Side-chain changes in a minibinder against a Deinococcus DinB-like protein

Our starting design is a helical minibinder of 66 residues that lays its first two helices against a DinB-like domain-containing protein from Deinococcus. Every structure and outcome we discuss is a computed prediction, and none comes from an experiment.

Target: MSDSLLYGPPPETLRLLLGHADFAAPQQILGNLSAHLAVRRLPNISHTVAEIVGHMHNNMLYNLDLIEGRQALKRPDWPHVTQQDWAELVTEFLKTLDVLLHCARDPELLARVVFPPTATEPGWTVGYKLAVNVAKHNAYHFGQIVILRQLLRAWPSVPPEAQS

Starting design: SDDDEDDVPDTPEQLAEFKSIIRDATKNFLANGMSASGVQKLLNDLFTRSAHDVIREIVEEVDAER

The two are predicted to dock like this:
């Protein structure tokens, strides 16, 4: 264990995990939602759709910084998102996801060590980190977003003009 | 304290819709391989603490039905 590495799934499988969620594709889950509903705070709900998307996006940016060898920037865990920011957040989220999907096509990158092994813990490869800290994390939060959109009566066949 | 008093939907129809959405989501998560405790955590992270008892009952009921 202490001199071993944790690897991700094959590149094709990782791309499927990053590019899909249990309910629908990320673009479907984030698409066709009005900005005023995206930032609406519901009773009994800890976060808005927009806060969750911002949280997921900041996590992806952190992981991308690490993968590209940059110093990972600290970002708010639950960023404030205004109605005016919503469309840009979705655009930037999907762009960042597309960058990570491109990274998942490169087996040499996926095999690169991001955290070296220690005496007591295995090292992490890029492929393992993307599977565990991005694909799994995104799927979890996309599930929450679909539930929220159902509660907002905005999933998935409700046209934006009928969203109240 | 006011937040705790308003943790459930305001009408019988709204309560029934809430429970139906939570049931359907729970069925889908379990069918896709998530454990009941995993579904509980996902929903508890989304909803405030005062809703957690109702959610737990629904998750346990759905889990028991399969």
């Amino acid at each position: 264990m202490s001199d071993s590495l944790l690897y991700g799934p094959p590149p094709e499988t990782l791309r499927l995990l990053l590019g899909h969620a249990d309910f629908a594709a990320p673009q479907q889950i984030l698409g066709n939602l009005s900005a005023h509903l995206a930032v609406r705070r519901l009773p009994n709900i800890s976060h808005t759709v927009a806060e969750i998307v911002g949280h997921m996006h900041n996590n992806m940016l952190y992981n991308l910084d690490l993968i590209e060898g940059r110093q990972a920037l600290k970002r708010p865990d639950w960023p404030h998102v205004t109605q005016q920011d919503w469309a840009e957040l979705v655009t930037e989220f999907l762009k960042t996801l597309d960058v990570l999907l491109h990274c998942a096509r490169d087996p040499e990158l996926l095999a690169r060590v991001v955290f070296p092994p220690t005496a007591t813990e295995p090292g992490w490869t890029v492929g393992y980190k993307l599977a565990v800290n991005v694909a799994k994390h995104n799927a979890y939060h996309f599930g929450q977003i679909v539930i929220l959109r159902q509660l907002l009566r905005a999933w998935p066949s409700v046209p934006p003009e009928a969203q109240s | 304290s006011d937040d705790d008093e308003d943790d459930v939907p305001d009408t019988p129809e709204q309560l029934a819709e809430f429970k139906s959405i939570i049931r359907d989501a729970t069925k889908n998560f379990l069918a896709n391989g998530m454990s009941a405790s995993g579904v509980q955590k996902l929903l508890n992270d989304l909803f405030t603490r005062s809703a957690h008892d109702v959610i737990r009952e629904i998750v346990e009921e759905v889990d028991a039905e399969r």

The binder's Ile21, Ala25 and Phe29 in helix 1, Leu42, Asp45 and Leu46 in helix 2, and Phe47 just beyond it cover a helical stretch of the target from Tyr140 to Leu151. Nearby, binder Glu17 forms a salt bridge with target Arg153. A target loop, Pro43 to Ser46, runs alongside and makes backbone hydrogen bonds with binder Leu46 and Thr48. All the changes that follow are in the binder.

Candidate 1. L46V shortens a helix 2 leucine that nestles among target Ile45, Gln144, Ile147 and Leu148. Is this variant predicted to bind more strongly than the starting design? Result: No, far more weakly. The complex cannot be modelled with confidence, so we have no new contacts to inspect. Valine probably falls short of filling this largely hydrophobic site, and its branching next to the backbone is less suited to a helix. Leu46 stays.

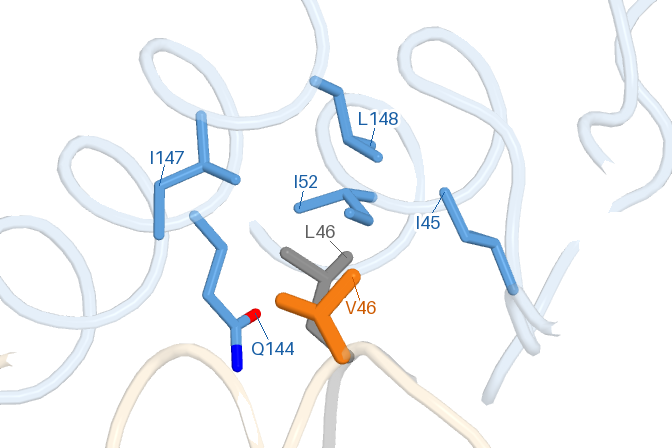
L46V among target Ile45, Ile52, Gln144, Ile147 and Leu148, with the old side chain gray, the new one orange and target residues blue. Each close-up shows one of several predicted models, with close polar atoms joined by dashes; the text counts only contacts that most of the models share.

Candidate 2. V8S puts a small polar residue in the binder's opening loop, where valine only grazes target Asn44. Does it raise predicted binding? Result: It doesn't; binding is about flat. Serine brushes target Pro43 and Asn44 just as lightly. Neither side chain seems to bury enough surface to matter, and we keep the starting design.

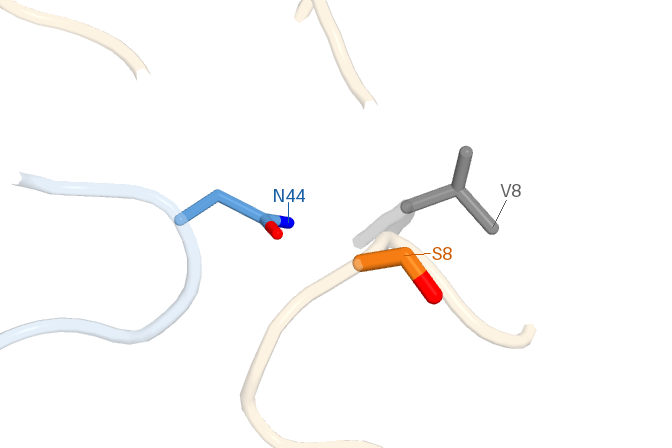
V8S beside target Asn44.

Candidate 3. T48I alters the loop after helix 2, where threonine rests against target Asn44 and Ile45 and shares a backbone hydrogen bond with Asn44. What is the computed verdict? Result: Neutral. Isoleucine keeps the bond and the packing with Asn44, though it loses Ile45. A bond between backbones needs no particular side chain, which may explain the tolerance. Thr48 remains.

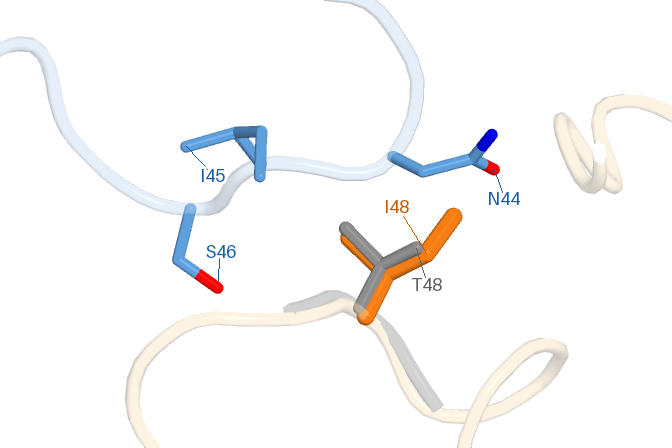
T48I with target Asn44, Ile45 and Ser46.

Candidate 4. F18Y adds a hydroxyl to a helix 1 ring that has only a glancing contact with target Leu151. Is it likely to harm modelled binding? Result: No, it is predicted to be highly beneficial. Tyr18 hydrogen-bonds to the backbone of target Pro43 and settles against Leu151, although binder Phe47 loses its contact with target Ile147. The likely advantage is that one side chain now ties together the target's loop and helix, offering a polar tip to one and a hydrophobic ring to the other. This becomes the best design so far.

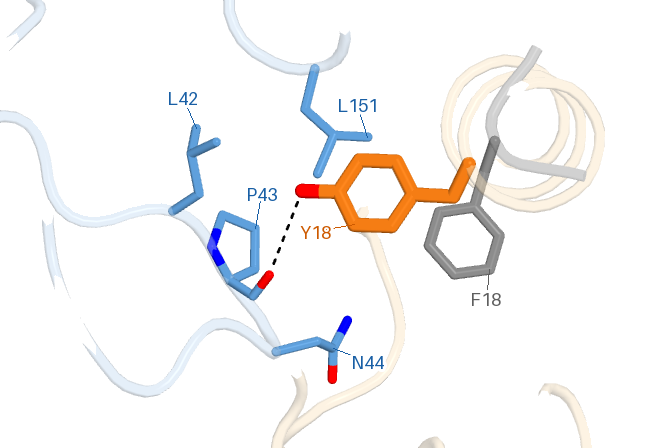
F18Y with target Leu42, Pro43, Asn44 and Leu151.

Candidate 5. D6N removes a negative charge from an opening-loop position that has no lasting contact with the target. Is it harmful or helpful to the predicted complex? Result: Neither; it is roughly neutral. Asparagine finds no steady partner either, so the charge here probably matters little. We leave the change behind.

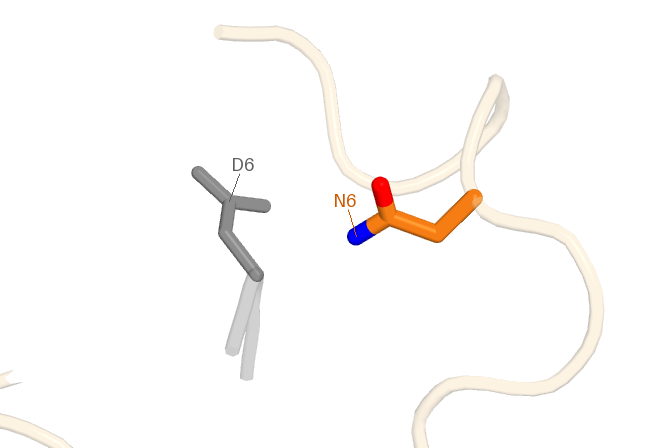
D6N, with the old binder laid onto the new pose and no target residue close enough to draw.

Candidate 6. A25N places a larger, polar side chain in helix 1, where alanine lies against target Ile147. Should it be avoided? Result: No, it boosts predicted binding. Asn25 keeps the Ile147 contact and adds a hydrogen bond to target Gln150. This position borders both hydrophobic and polar surface, and a short amide appears to reach a partner that a methyl group cannot use. A25N joins F18Y in the best design so far.

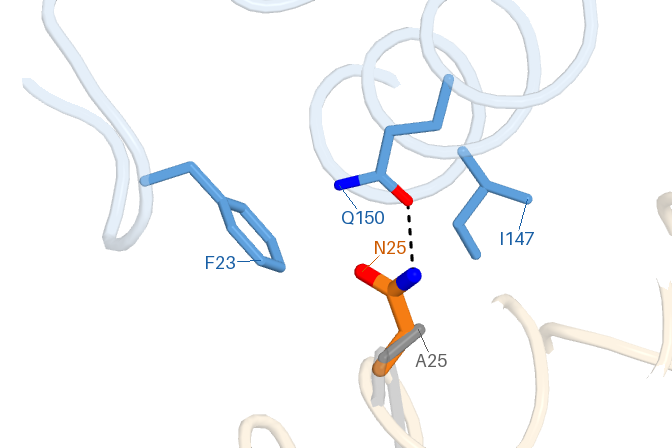
A25N with target Phe23, Ile147 and Gln150.

Candidate 7. D7T/K41Y replaces a loop aspartate whose backbone hydrogen-bonds to target Asn44, together with a helix 2 lysine that skims target Tyr140. Is this variant predicted to bind more strongly than the best design so far? Result: No, it is about equivalent. Thr7 preserves the backbone bond, Tyr41 leans on Tyr140, and binder Asp45 gains a hydrogen bond to target Gln144. The contacts do not explain why these additions bring no clear benefit. Neither change is kept.

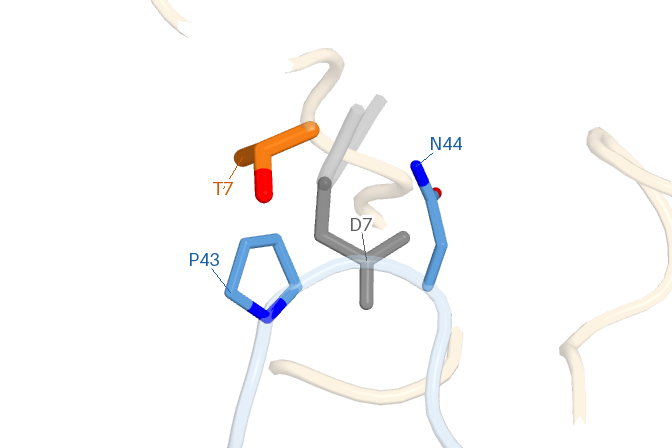
D7T beside target Pro43 and Asn44.

Candidate 8. D6N returns, now in a design that carries Asn25, with Asp6 still lacking a regular partner on the target. Does it raise computed binding in this setting? Result: It doesn't; binding stays about level. Asn6 again makes no persistent contact, which suggests that the change in helix 1 has given this part of the loop no new role. Asp6 stays.

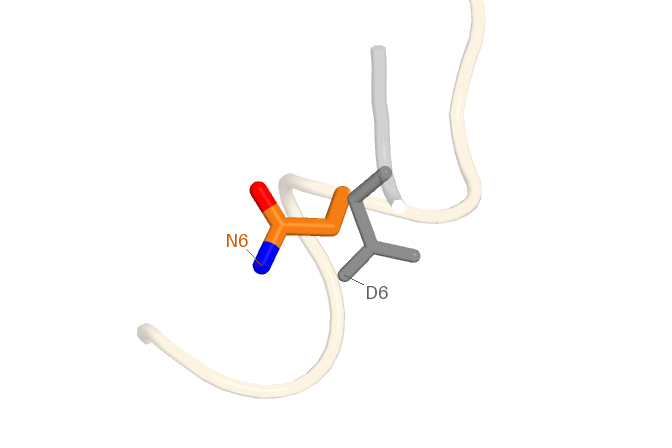
D6N, with no target residue near enough to be shown.

Candidate 9. D45F/F47V replaces the helix 2 aspartate that hydrogen-bonds to target Tyr140 and the loop phenylalanine that covers target Ile45 and Leu151. What is the predicted verdict? Result: Severely detrimental. No reliable arrangement of the complex emerges. A phenylalanine side chain at 45 cannot make the hydrogen bond, and valine at 47 offers much less hydrophobic surface. Either loss could be responsible, and since they come together we cannot divide the blame. Both changes are dropped.

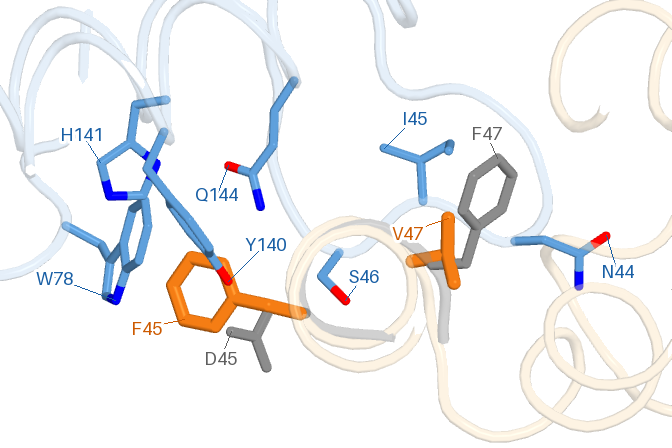
D45F/F47V laid onto the earlier design's pose, with target residues including Ile45, Trp78, Tyr140 and Gln144.

Candidate 10. D7A trims to a methyl group the loop residue whose backbone bonds to target Asn44. Is it likely to harm modelled binding? Result: No, it is likely neutral. Ala7 makes the same backbone bond, as threonine did, so the aspartate's carboxylate appears dispensable. The best design so far is unchanged.

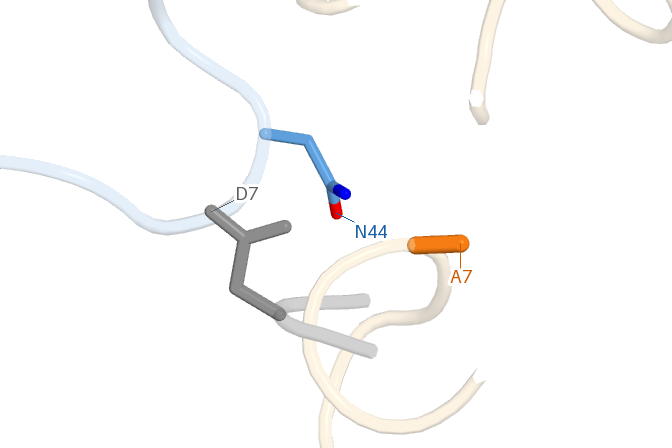
D7A near target Asn44, with the old binder laid onto the new pose.

Candidate 11. D10L/A51M introduces larger hydrophobic side chains in the opening loop and helix 3, at positions where neither old residue steadily touches the target. Is the pair harmful or helpful to the predicted complex? Result: Helpful. Leu10 lies against target Pro43 and Asn44, while Met51 only brushes Asn44. Elsewhere, binder Phe47 regains target Ile147, binder Thr48 adds a hydrogen bond to the Asn44 backbone, and the bond from binder Tyr18 to the Pro43 backbone, which had lapsed, reappears. A closer fit around the target loop is a plausible reason, but neither change is tested alone, so the credit goes to the pair. Both are carried forward.

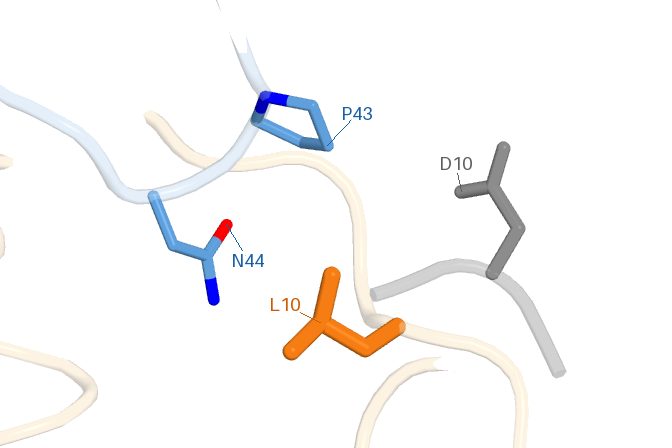
D10L with target Pro43 and Asn44, the old binder laid onto the new pose.

Candidate 12. N25F puts an aromatic ring in place of the asparagine that touches target Ile147 and hydrogen-bonds to Gln150. Should it be avoided? Result: Yes, predicted binding drops. Phe25 reaches target Phe23, Gly143 and Ile147, but the Gln150 bond is gone and binder Phe29 loses its own contact with Ile147. The ring seems to give up a polar interaction only to compete with a neighbor for the same surface. We keep Asn25.

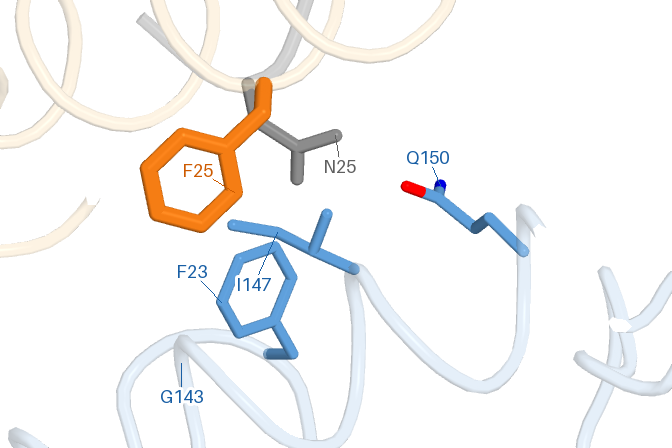
N25F with target Phe23, Gly143, Ile147 and Gln150.

Candidate 13. L10I moves the branch point of the side chain lying on target Pro43 and Asn44. Is this variant expected to bind more strongly than the best design so far? Result: No, it is roughly equivalent. Ile10 covers the same residues, while binder Phe47 slips off target Ile147 at no clear cost. This patch of loop apparently accepts either hydrophobic shape. Leu10 remains.

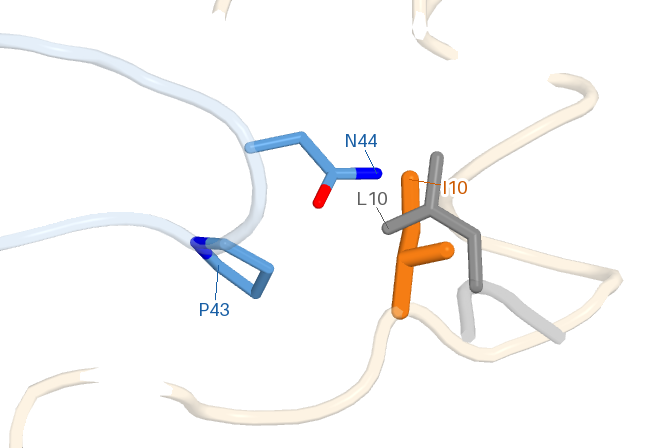
L10I beside target Pro43 and Asn44.

Candidate 14. I21V removes one carbon from a helix 1 side chain that sits against target Gln150 and Leu151. Does it raise predicted binding? Result: It doesn't; binding is essentially flat. Val21 still reaches both residues, so the extra carbon probably contributes little. Compare position 46, where shortening to valine carries a heavy predicted cost: the effect of a smaller side chain depends on its surroundings. We stay with Ile21.

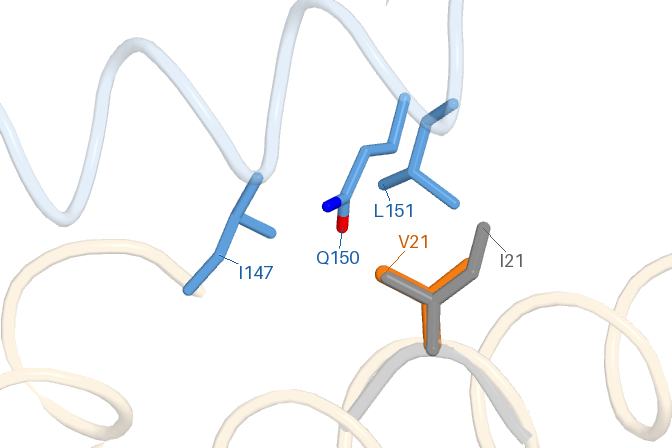
I21V with target Ile147, Gln150 and Leu151.

Candidate 15. D4L makes a hydrophobic residue of an aspartate near the binder's N-terminus that has no settled target contact. What is the computed verdict? Result: Neutral. Leu4 also fails to engage the target. A hydrophobic side chain presumably needs a surface to cover before it can help, and the change is set aside.

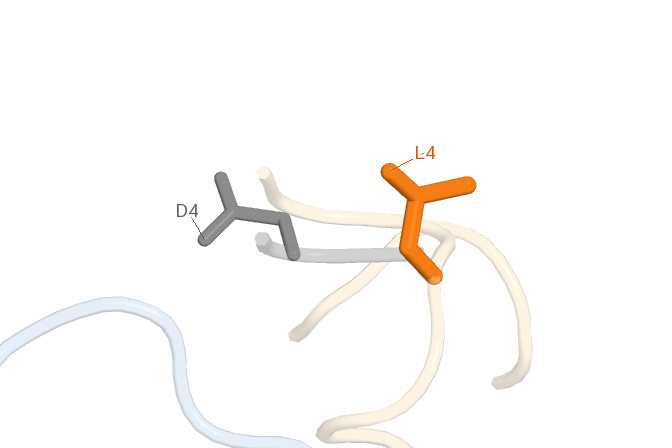
D4L, with the old binder laid onto the new pose and no target residue within drawing range.

Candidate 16. D7G/V8M alters neighboring loop residues, of which Asp7 now rests on target Asn44 and Val8 just grazes it. Is the pair likely to harm modelled binding? Result: No, it is likely neutral. Gly7 retains a faint contact with Asn44, and Met8 lightly touches target Pro43 and Asn44. These positions seem peripheral, although small opposing effects could be cancelling. Neither change is adopted.

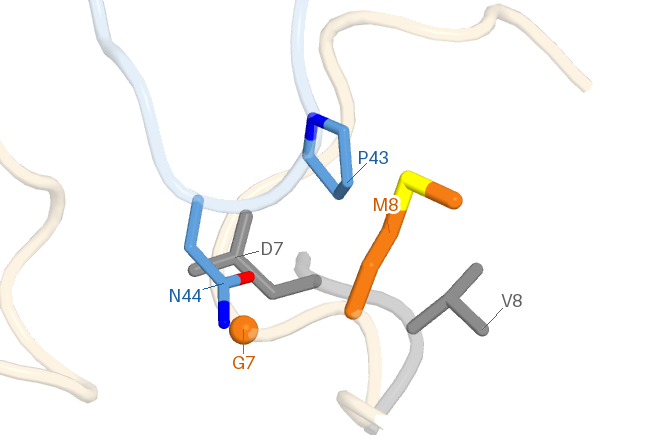
D7G/V8M near target Pro43 and Asn44.

Candidate 17. D7H substitutes an imidazole ring for the carboxylate of the aspartate resting on target Asn44. Is it harmful or helpful to the predicted complex? Result: Neither; it is about neutral. His7 has no lasting contact with the target. Taken with the threonine, alanine and glycine variants, this suggests that position 7 carries little of the interface. Asp7 stays.

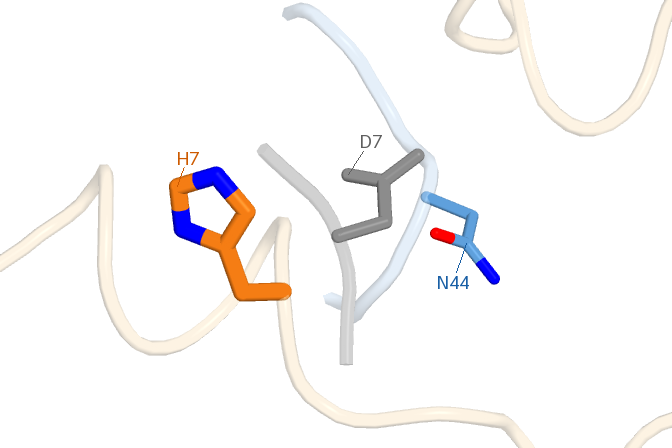
D7H beside target Asn44.

The best design overall is candidate 11, which carries D10L/F18Y/A25N/A51M. It is predicted to bind far better than the starting design, and its interface is modelled with confidence.

Final design: SDDDEDDVPLTPEQLAEYKSIIRDNTKNFLANGMSASGVQKLLNDLFTRSMHDVIREIVEEVDAER

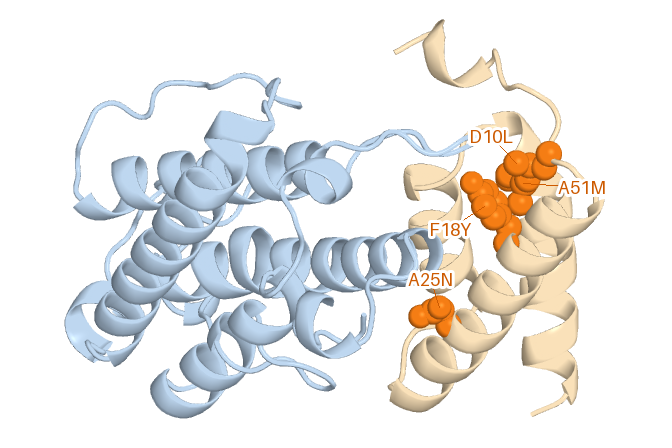
The whole final complex, with the target pale blue, the binder pale orange and the side chains that differ from the start shown as orange spheres.

So what does this target want from a binder? The predictions favor a hydrophobic core over target Ile45, Ile147, Leu148 and Leu151, supplied by leucine at binder position 46, phenylalanines at 29 and 47, and isoleucine or valine at 21. Beside that core, binder Leu42 and Asp45 engage target Tyr140, and binder Glu17 pairs with target Arg153, though none of these three is tested alone.

They also favor side chains that pack and hydrogen-bond at once: tyrosine at 18, between target Leu151 and the Pro43 backbone, and asparagine at 25, between target Ile147 and Gln150. Around target Pro43 and Asn44, they favor leucine or isoleucine at binder position 10 in company with methionine at 51. The changes tried at binder positions 4, 6, 7, 8, 41 and 48 make little predicted difference. What the predictions advise against is shortening Leu46 to valine, trading Asn25 for a bulky phenylalanine, and giving up the Asp45 carboxylate and the Phe47 ring together.